# Fitting a Minibinder to an Anti-Sigma Factor Antagonist

A phenylalanine stood out on our target, an anti-sigma factor antagonist from Bacillales. Its ring sat on a helix, between a largely polar loop and a hydrophobic patch. Every structure and binding effect here was predicted by a model, and experiments might tell a different story.

The target sequence: MEQKTATLQVEEKDTYMIIKFSGHLQYGLIEEVKKQLQTTPFTEGRNFILDMSNVQNIDSTGFGMIVNFAKKVSQNNKKIAIIVVDTFVRRLFSISQCDKIFPIVESEAAALGIIKQPIETELSITDY

The starting 64-residue minibinder: SDKIDERIEENIKNLEHLPEDAFDEFAFILEKAIRVLPEEEREYWLRRLEEKVERILRRRRRRR

Predicted complex (target, then binder):
């Protein structure tokens, strides 16, 4: 009999936070993760990396949790990057067009490259 | 593969737990995800999705 779980681990770095999700971010399994995420201090003005590299599946309940948190970070004028390695999960993010709203990358190195960029650099590209 | 089949099945199963606005959006997402599967698996999962969506829509009409 297969047992499915969802877990969350927070790693605080000097200038950013990494939130690592594991397992099955889906209805019936996600309640403890949602509670833990709600206590994460995004009001401290830090950039975030959401590391989903160990997520085996996600449904719309999990999508809603991720999107809601990412929107809150953006509302505080901070950057967020989401690490998704699994091709099926990455396809779900692409089809939902979440990759047009939030950076979706395949590694922590790429995520760091995203969150360390100045926000204003993106606005000046088209002036030339 | 066996992992993709399981993930699709769980996503279809859990559609009924979504609020009305999220249901429409995620059902569309699942349909598109199924359409990128190998052809031999595609028809099976599209039918499974369609059957579940119809069941959910019948329940929503009955409860309104």

That phenylalanine was the target's F88. The binder's first helix lay against it and the target loop from Q56 to D59, while its second helix covered the target's F63, L92 and I95. Each candidate carried one or two swaps in the binder and was compared with the parent, the best design up to that point.

## 1. N11Q

N11Q, in the first helix, was predicted to diminish binding. The asparagine had hydrogen-bonded to the backbone of target I58 and rested against target D59. Glutamine's extra carbon may have carried the amide past that partner, though the complex could not be modelled reliably.

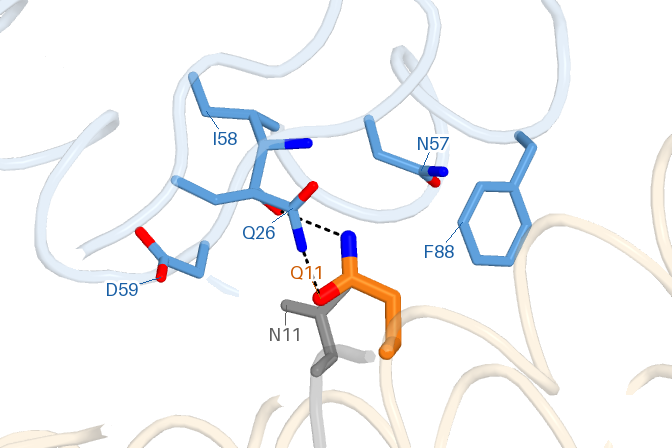
N11Q, with the old side chain in gray, the new one in orange, and target residues including I58, D59 and F88 in blue. Each close-up shows one of several predicted models, with close polar atoms joined by dashes; the text counts only contacts that most of the models share.

## 2. I8L and K32I

Pairing I8L with K32I ranked lower. In the parent, I8 on the first helix touched target F88, and K32 on the second touched target I95. The candidate's placement was uncertain, and neither swap could be blamed alone.

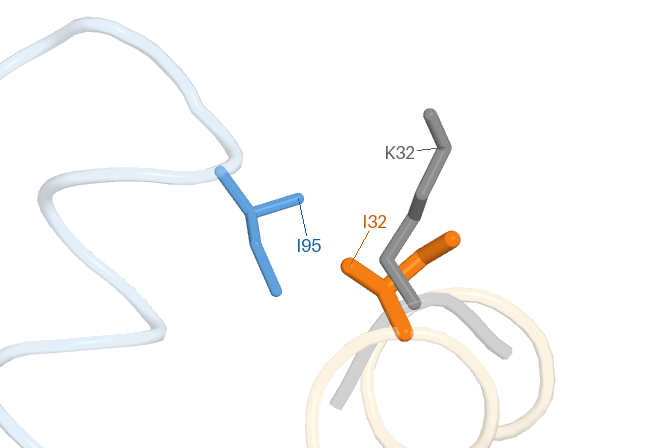
K32I beside target I95.

## 3. I4V and R7H

The calculation disfavored I4V with R7H, both in the first helix. Binder I4 had only grazed target F88, but R7 had bonded to the target's Q56 backbone and formed a salt bridge with its D86. Histidine perhaps could not serve both partners, although no dependable structure emerged to show it.

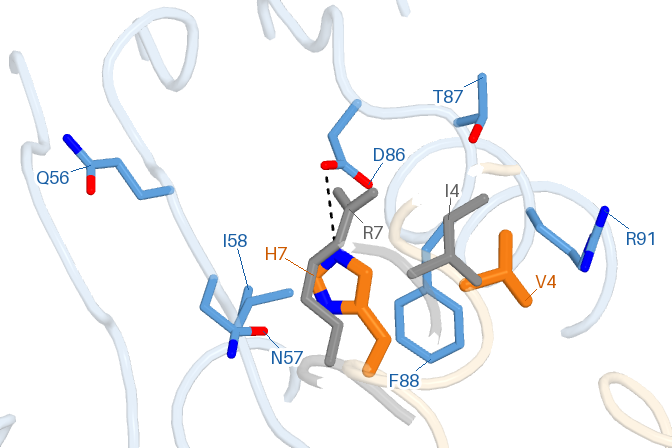
R7H and I4V near target Q56, D86 and F88.

## 4. R7Q

R7Q was predicted to boost binding greatly. Glutamine kept the contacts with target Q56, N57 and F88, traded the salt bridge to target D86 for a hydrogen bond, and bonded through its backbone to target N57. Binder K3 now formed a salt bridge with that aspartate, and binder N11 reached target F88. The shorter, neutral side chain plausibly made room for the lysine. This candidate became the parent.

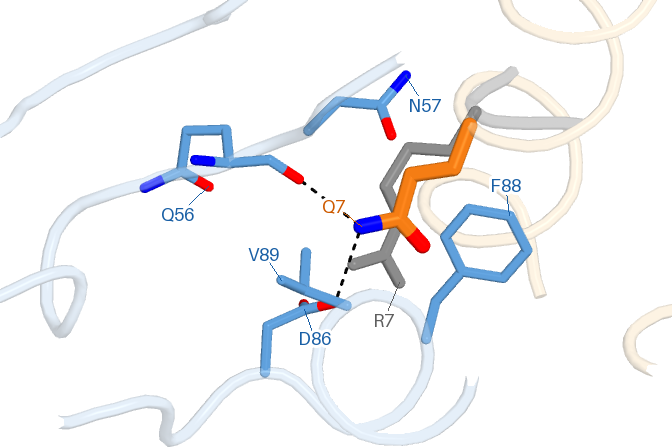
R7Q among target Q56, N57, D86 and F88.

## 5. E10P

With E10P, the design ranked far lower. The glutamate had made a salt bridge to target K4 and a hydrogen bond to target Q26. Proline could offer neither and probably disturbed the first helix; no convincing binding arrangement was found.

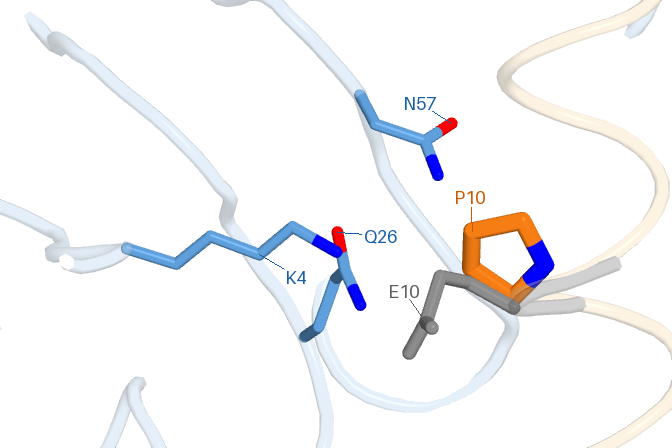
E10P laid onto the parent's pose, near target K4, Q26 and N57.

## 6. Q7S and N11K

Q7S plus N11K was predicted to bind far worse. Both amides had gripped the target's backbone, at Q56 and I58 respectively. Serine may have been too short and lysine too long, but the candidate could not be placed with confidence.

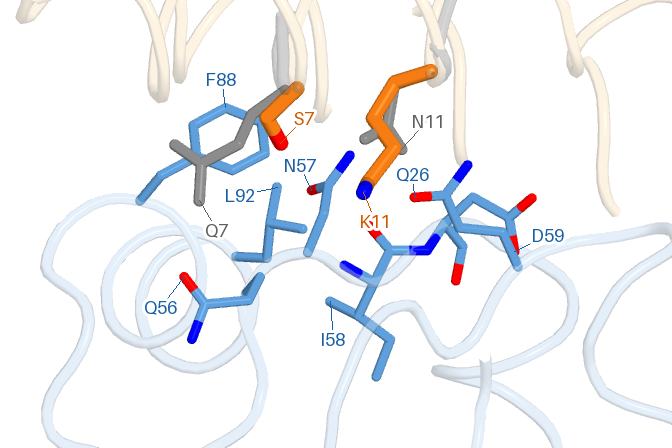
N11K and Q7S overlaid on the parent's pose, near target Q56, I58 and D59.

## 7. V36E

V36E, on the second helix, left the ranking about level. Glutamate leaned on target R91 as valine had, and added a salt bridge to it. The cost of pulling water off both charges may have cancelled the gain. The parent stayed.

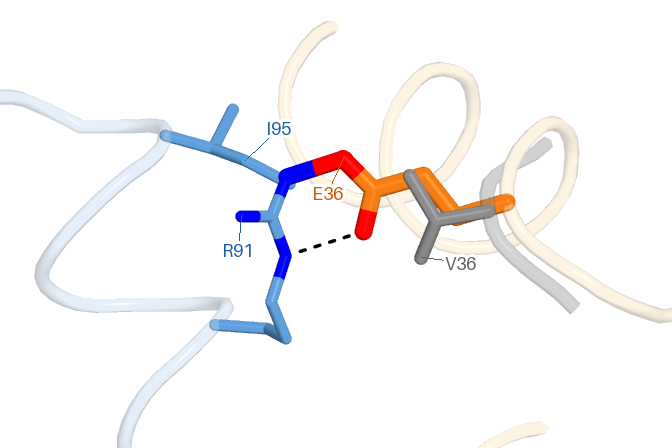
V36E with target R91 and I95.

## 8. H17L and V36E

Combining H17L with V36E was strongly disfavored by the calculation. Leucine, late in the first helix, still touched target Y27, and the glutamate again paired with target R91. Since V36E alone had been neutral, suspicion fell on H17L or the combination. Histidine's ring perhaps suited tyrosine better, but the contacts did not explain so large a drop.

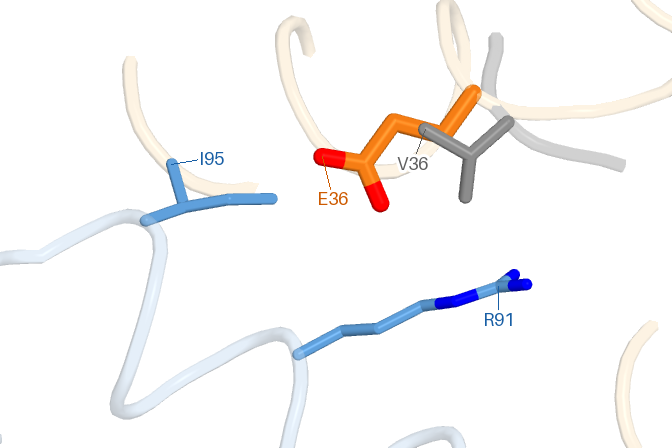
V36E near target R91 and I95.

## 9. K3W and I29L

K3W with I29L ranked much lower, and its pose was unresolved. Tryptophan removed the charge that had paired with target D86, while leucine reshaped a second-helix side chain that had nestled against target L92, I95 and S96. Either could have mattered.

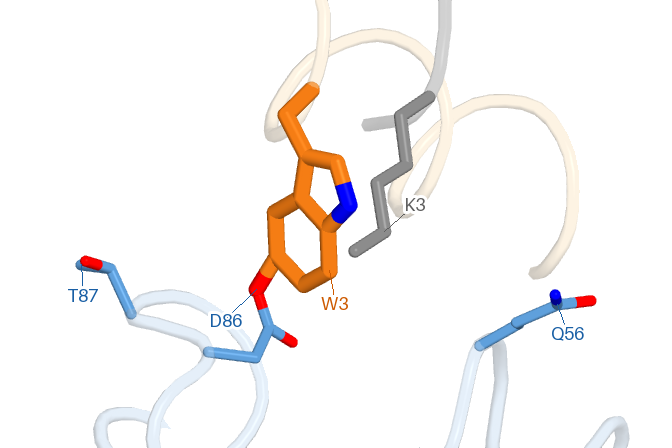
K3W near target Q56, D86 and T87.

## 10. A22G and E39P

The calculation favored A22G, in a loop, together with E39P, in the third helix. Neither position held a lasting target contact before or after, so the interface offered no explanation. Glycine can ease a turn and proline can suit the start of a helix, so the benefit may have come through the binder's fold. Both were carried forward.

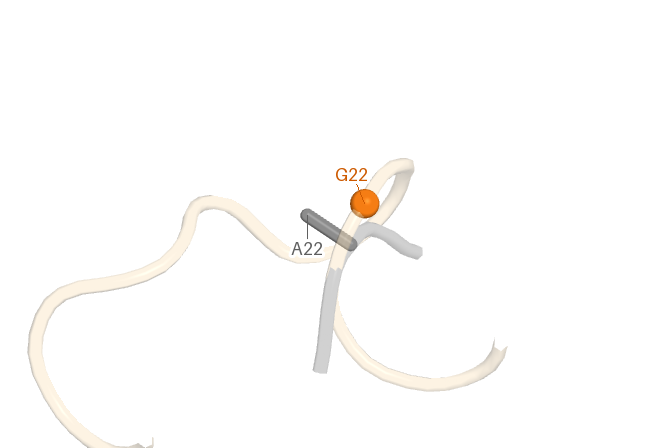
A22G, with no target residue near enough to draw.

## 11. K32V

K32V was predicted to diminish binding sharply. Both side chains touched target I95, leaving the cause unclear. Lysine's long stem may have covered it better, or branching near the backbone may have weakened the second helix. Either reading also fitted the earlier candidate containing K32I.

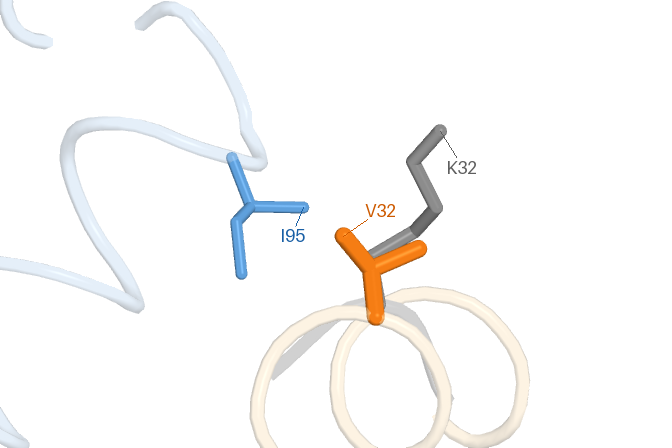
K32V next to target I95.

## 12. Q7T and E10V

Together, Q7T and E10V were predicted to bind much worse. Threonine kept only the contact with target F88, and valine touched target N57 in place of the bonds to target K4 and Q26. Binder K3 also let go of target Q56 and D86. New packing against target F88, from binder L30 and A33, apparently could not replace that polar network.

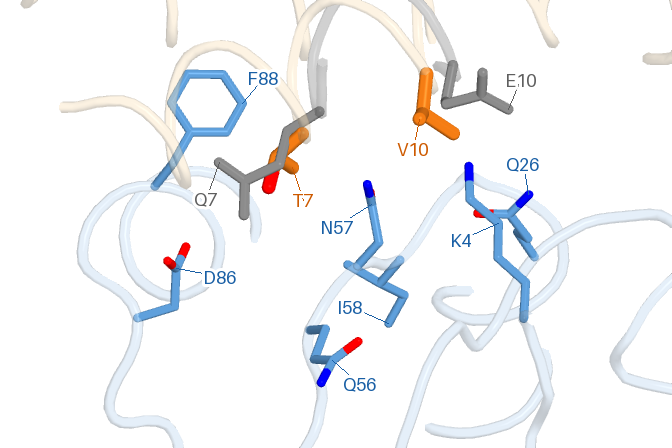
Q7T and E10V amid target K4, Q26, N57, D86 and F88.

## 13. E6D and I29L

The candidate bearing E6D and I29L ranked lower. On the first helix, the shorter aspartate lost a salt bridge to target K4 and merely brushed target N57. Leucine retained the contacts with target L92, I95 and S96. The lost bridge was the visible suspect, though I29L was never tested alone.

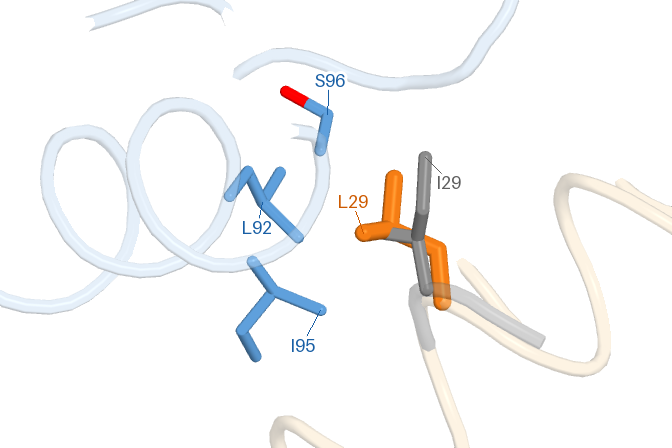
I29L against target L92, I95 and S96.

## 14. I4Y and D21E

I4Y with D21E was predicted to bind better, giving a new parent. Tyrosine kept isoleucine's contact with target F88 and added a hydrogen bond to target R91, although binder I8 slipped off the phenylalanine. Loop position 21 made no consistent contact either way. A ring tipped with a hydroxyl seemed well suited to those two target residues, but the swaps were not separated.

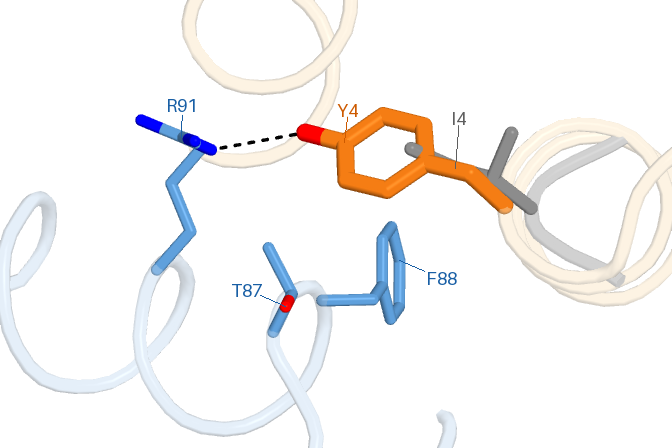
I4Y with target T87, F88 and R91.

## 15. Q7H

The calculation heavily disfavored Q7H. Histidine hydrogen-bonded to target N57 and D86 but missed the backbone of target Q56. Despite some added packing, binder K3 lost its hydrogen bond to target Q56, and binder Y4 its bond to target R91. The rigid ring probably shifted its neighbours, in keeping with the earlier histidine candidate.

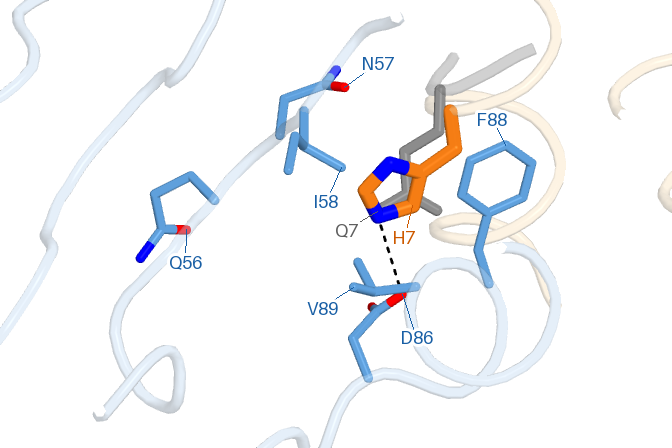
Q7H among target Q56, N57, D86 and F88.

## 16. F26M and V36E

F26M alongside V36E ranked far below the parent. The second helix's phenylalanine had lain against target S60 and F63; methionine touched target D59 and S60 instead. The glutamate paired with target R91, while binder Y4 lost its bond there and binder N14 released target D59. Given V36E's neutral result in an earlier parent, the missing ring was the likelier cause, though competition for the arginine remained possible.

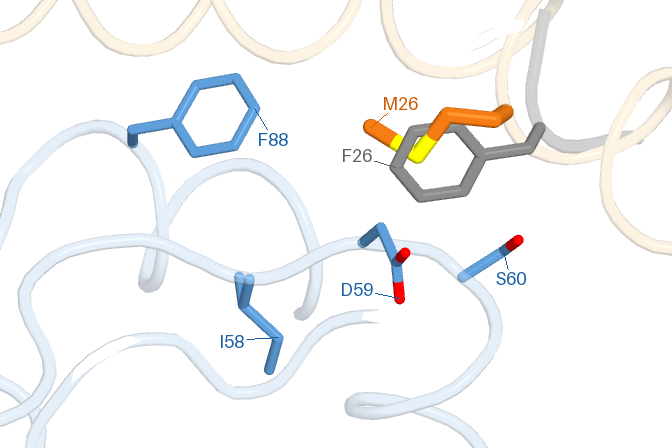
F26M near target I58, D59, S60 and F88, with the old binder laid onto the new pose.

## 17. V36Y

Predicted binding was essentially unchanged by V36Y. Tyrosine, like valine, rested on target R91, and binder Y4 gained packing there too. The extra bulk seemed to be tolerated without reward, and the swap was not kept.

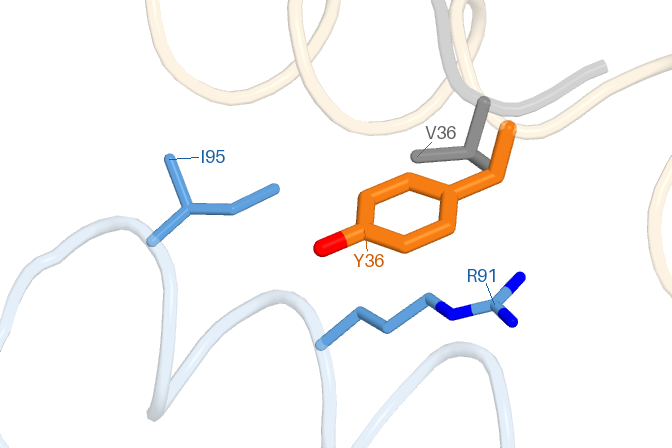
V36Y beside target R91 and I95.

## The resulting design and its lessons

Candidate 14 was the overall best. It carried I4Y, R7Q, D21E, A22G and E39P, ranked far above the start, and had a confidently predicted interface.

Its sequence: SDKYDEQIEENIKNLEHLPEEGFDEFAFILEKAIRVLPPEEREYWLRRLEEKVERILRRRRRRR

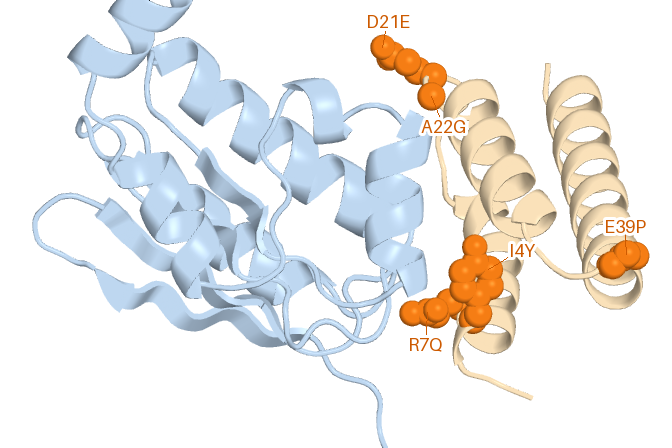
The final complex, with the target pale blue, the binder pale orange, and side chains that differ from the start as orange spheres.

So what did this target want? Along the first helix, the predictions favored polar side chains of well-matched length: glutamine at binder position 7 and asparagine at 11, each bonding to the target loop's backbone. Around them, the preferred design had lysine at 3 for target D86, tyrosine at 4 for target F88 and R91, glutamate at 10 for target K4 and Q26, and histidine at 17 against target Y27.

Along the second helix, they favored keeping an aromatic ring at 26 against target F63, isoleucine at 29 on the hydrophobic patch, and lysine at 32 over target I95. Position 36 accepted valine, glutamate or tyrosine. Several of these preferences rested on paired swaps and remained tentative. The clearest things to avoid, by the calculation, were histidine at 7, proline at 10, a longer side chain at 11 and valine at 32.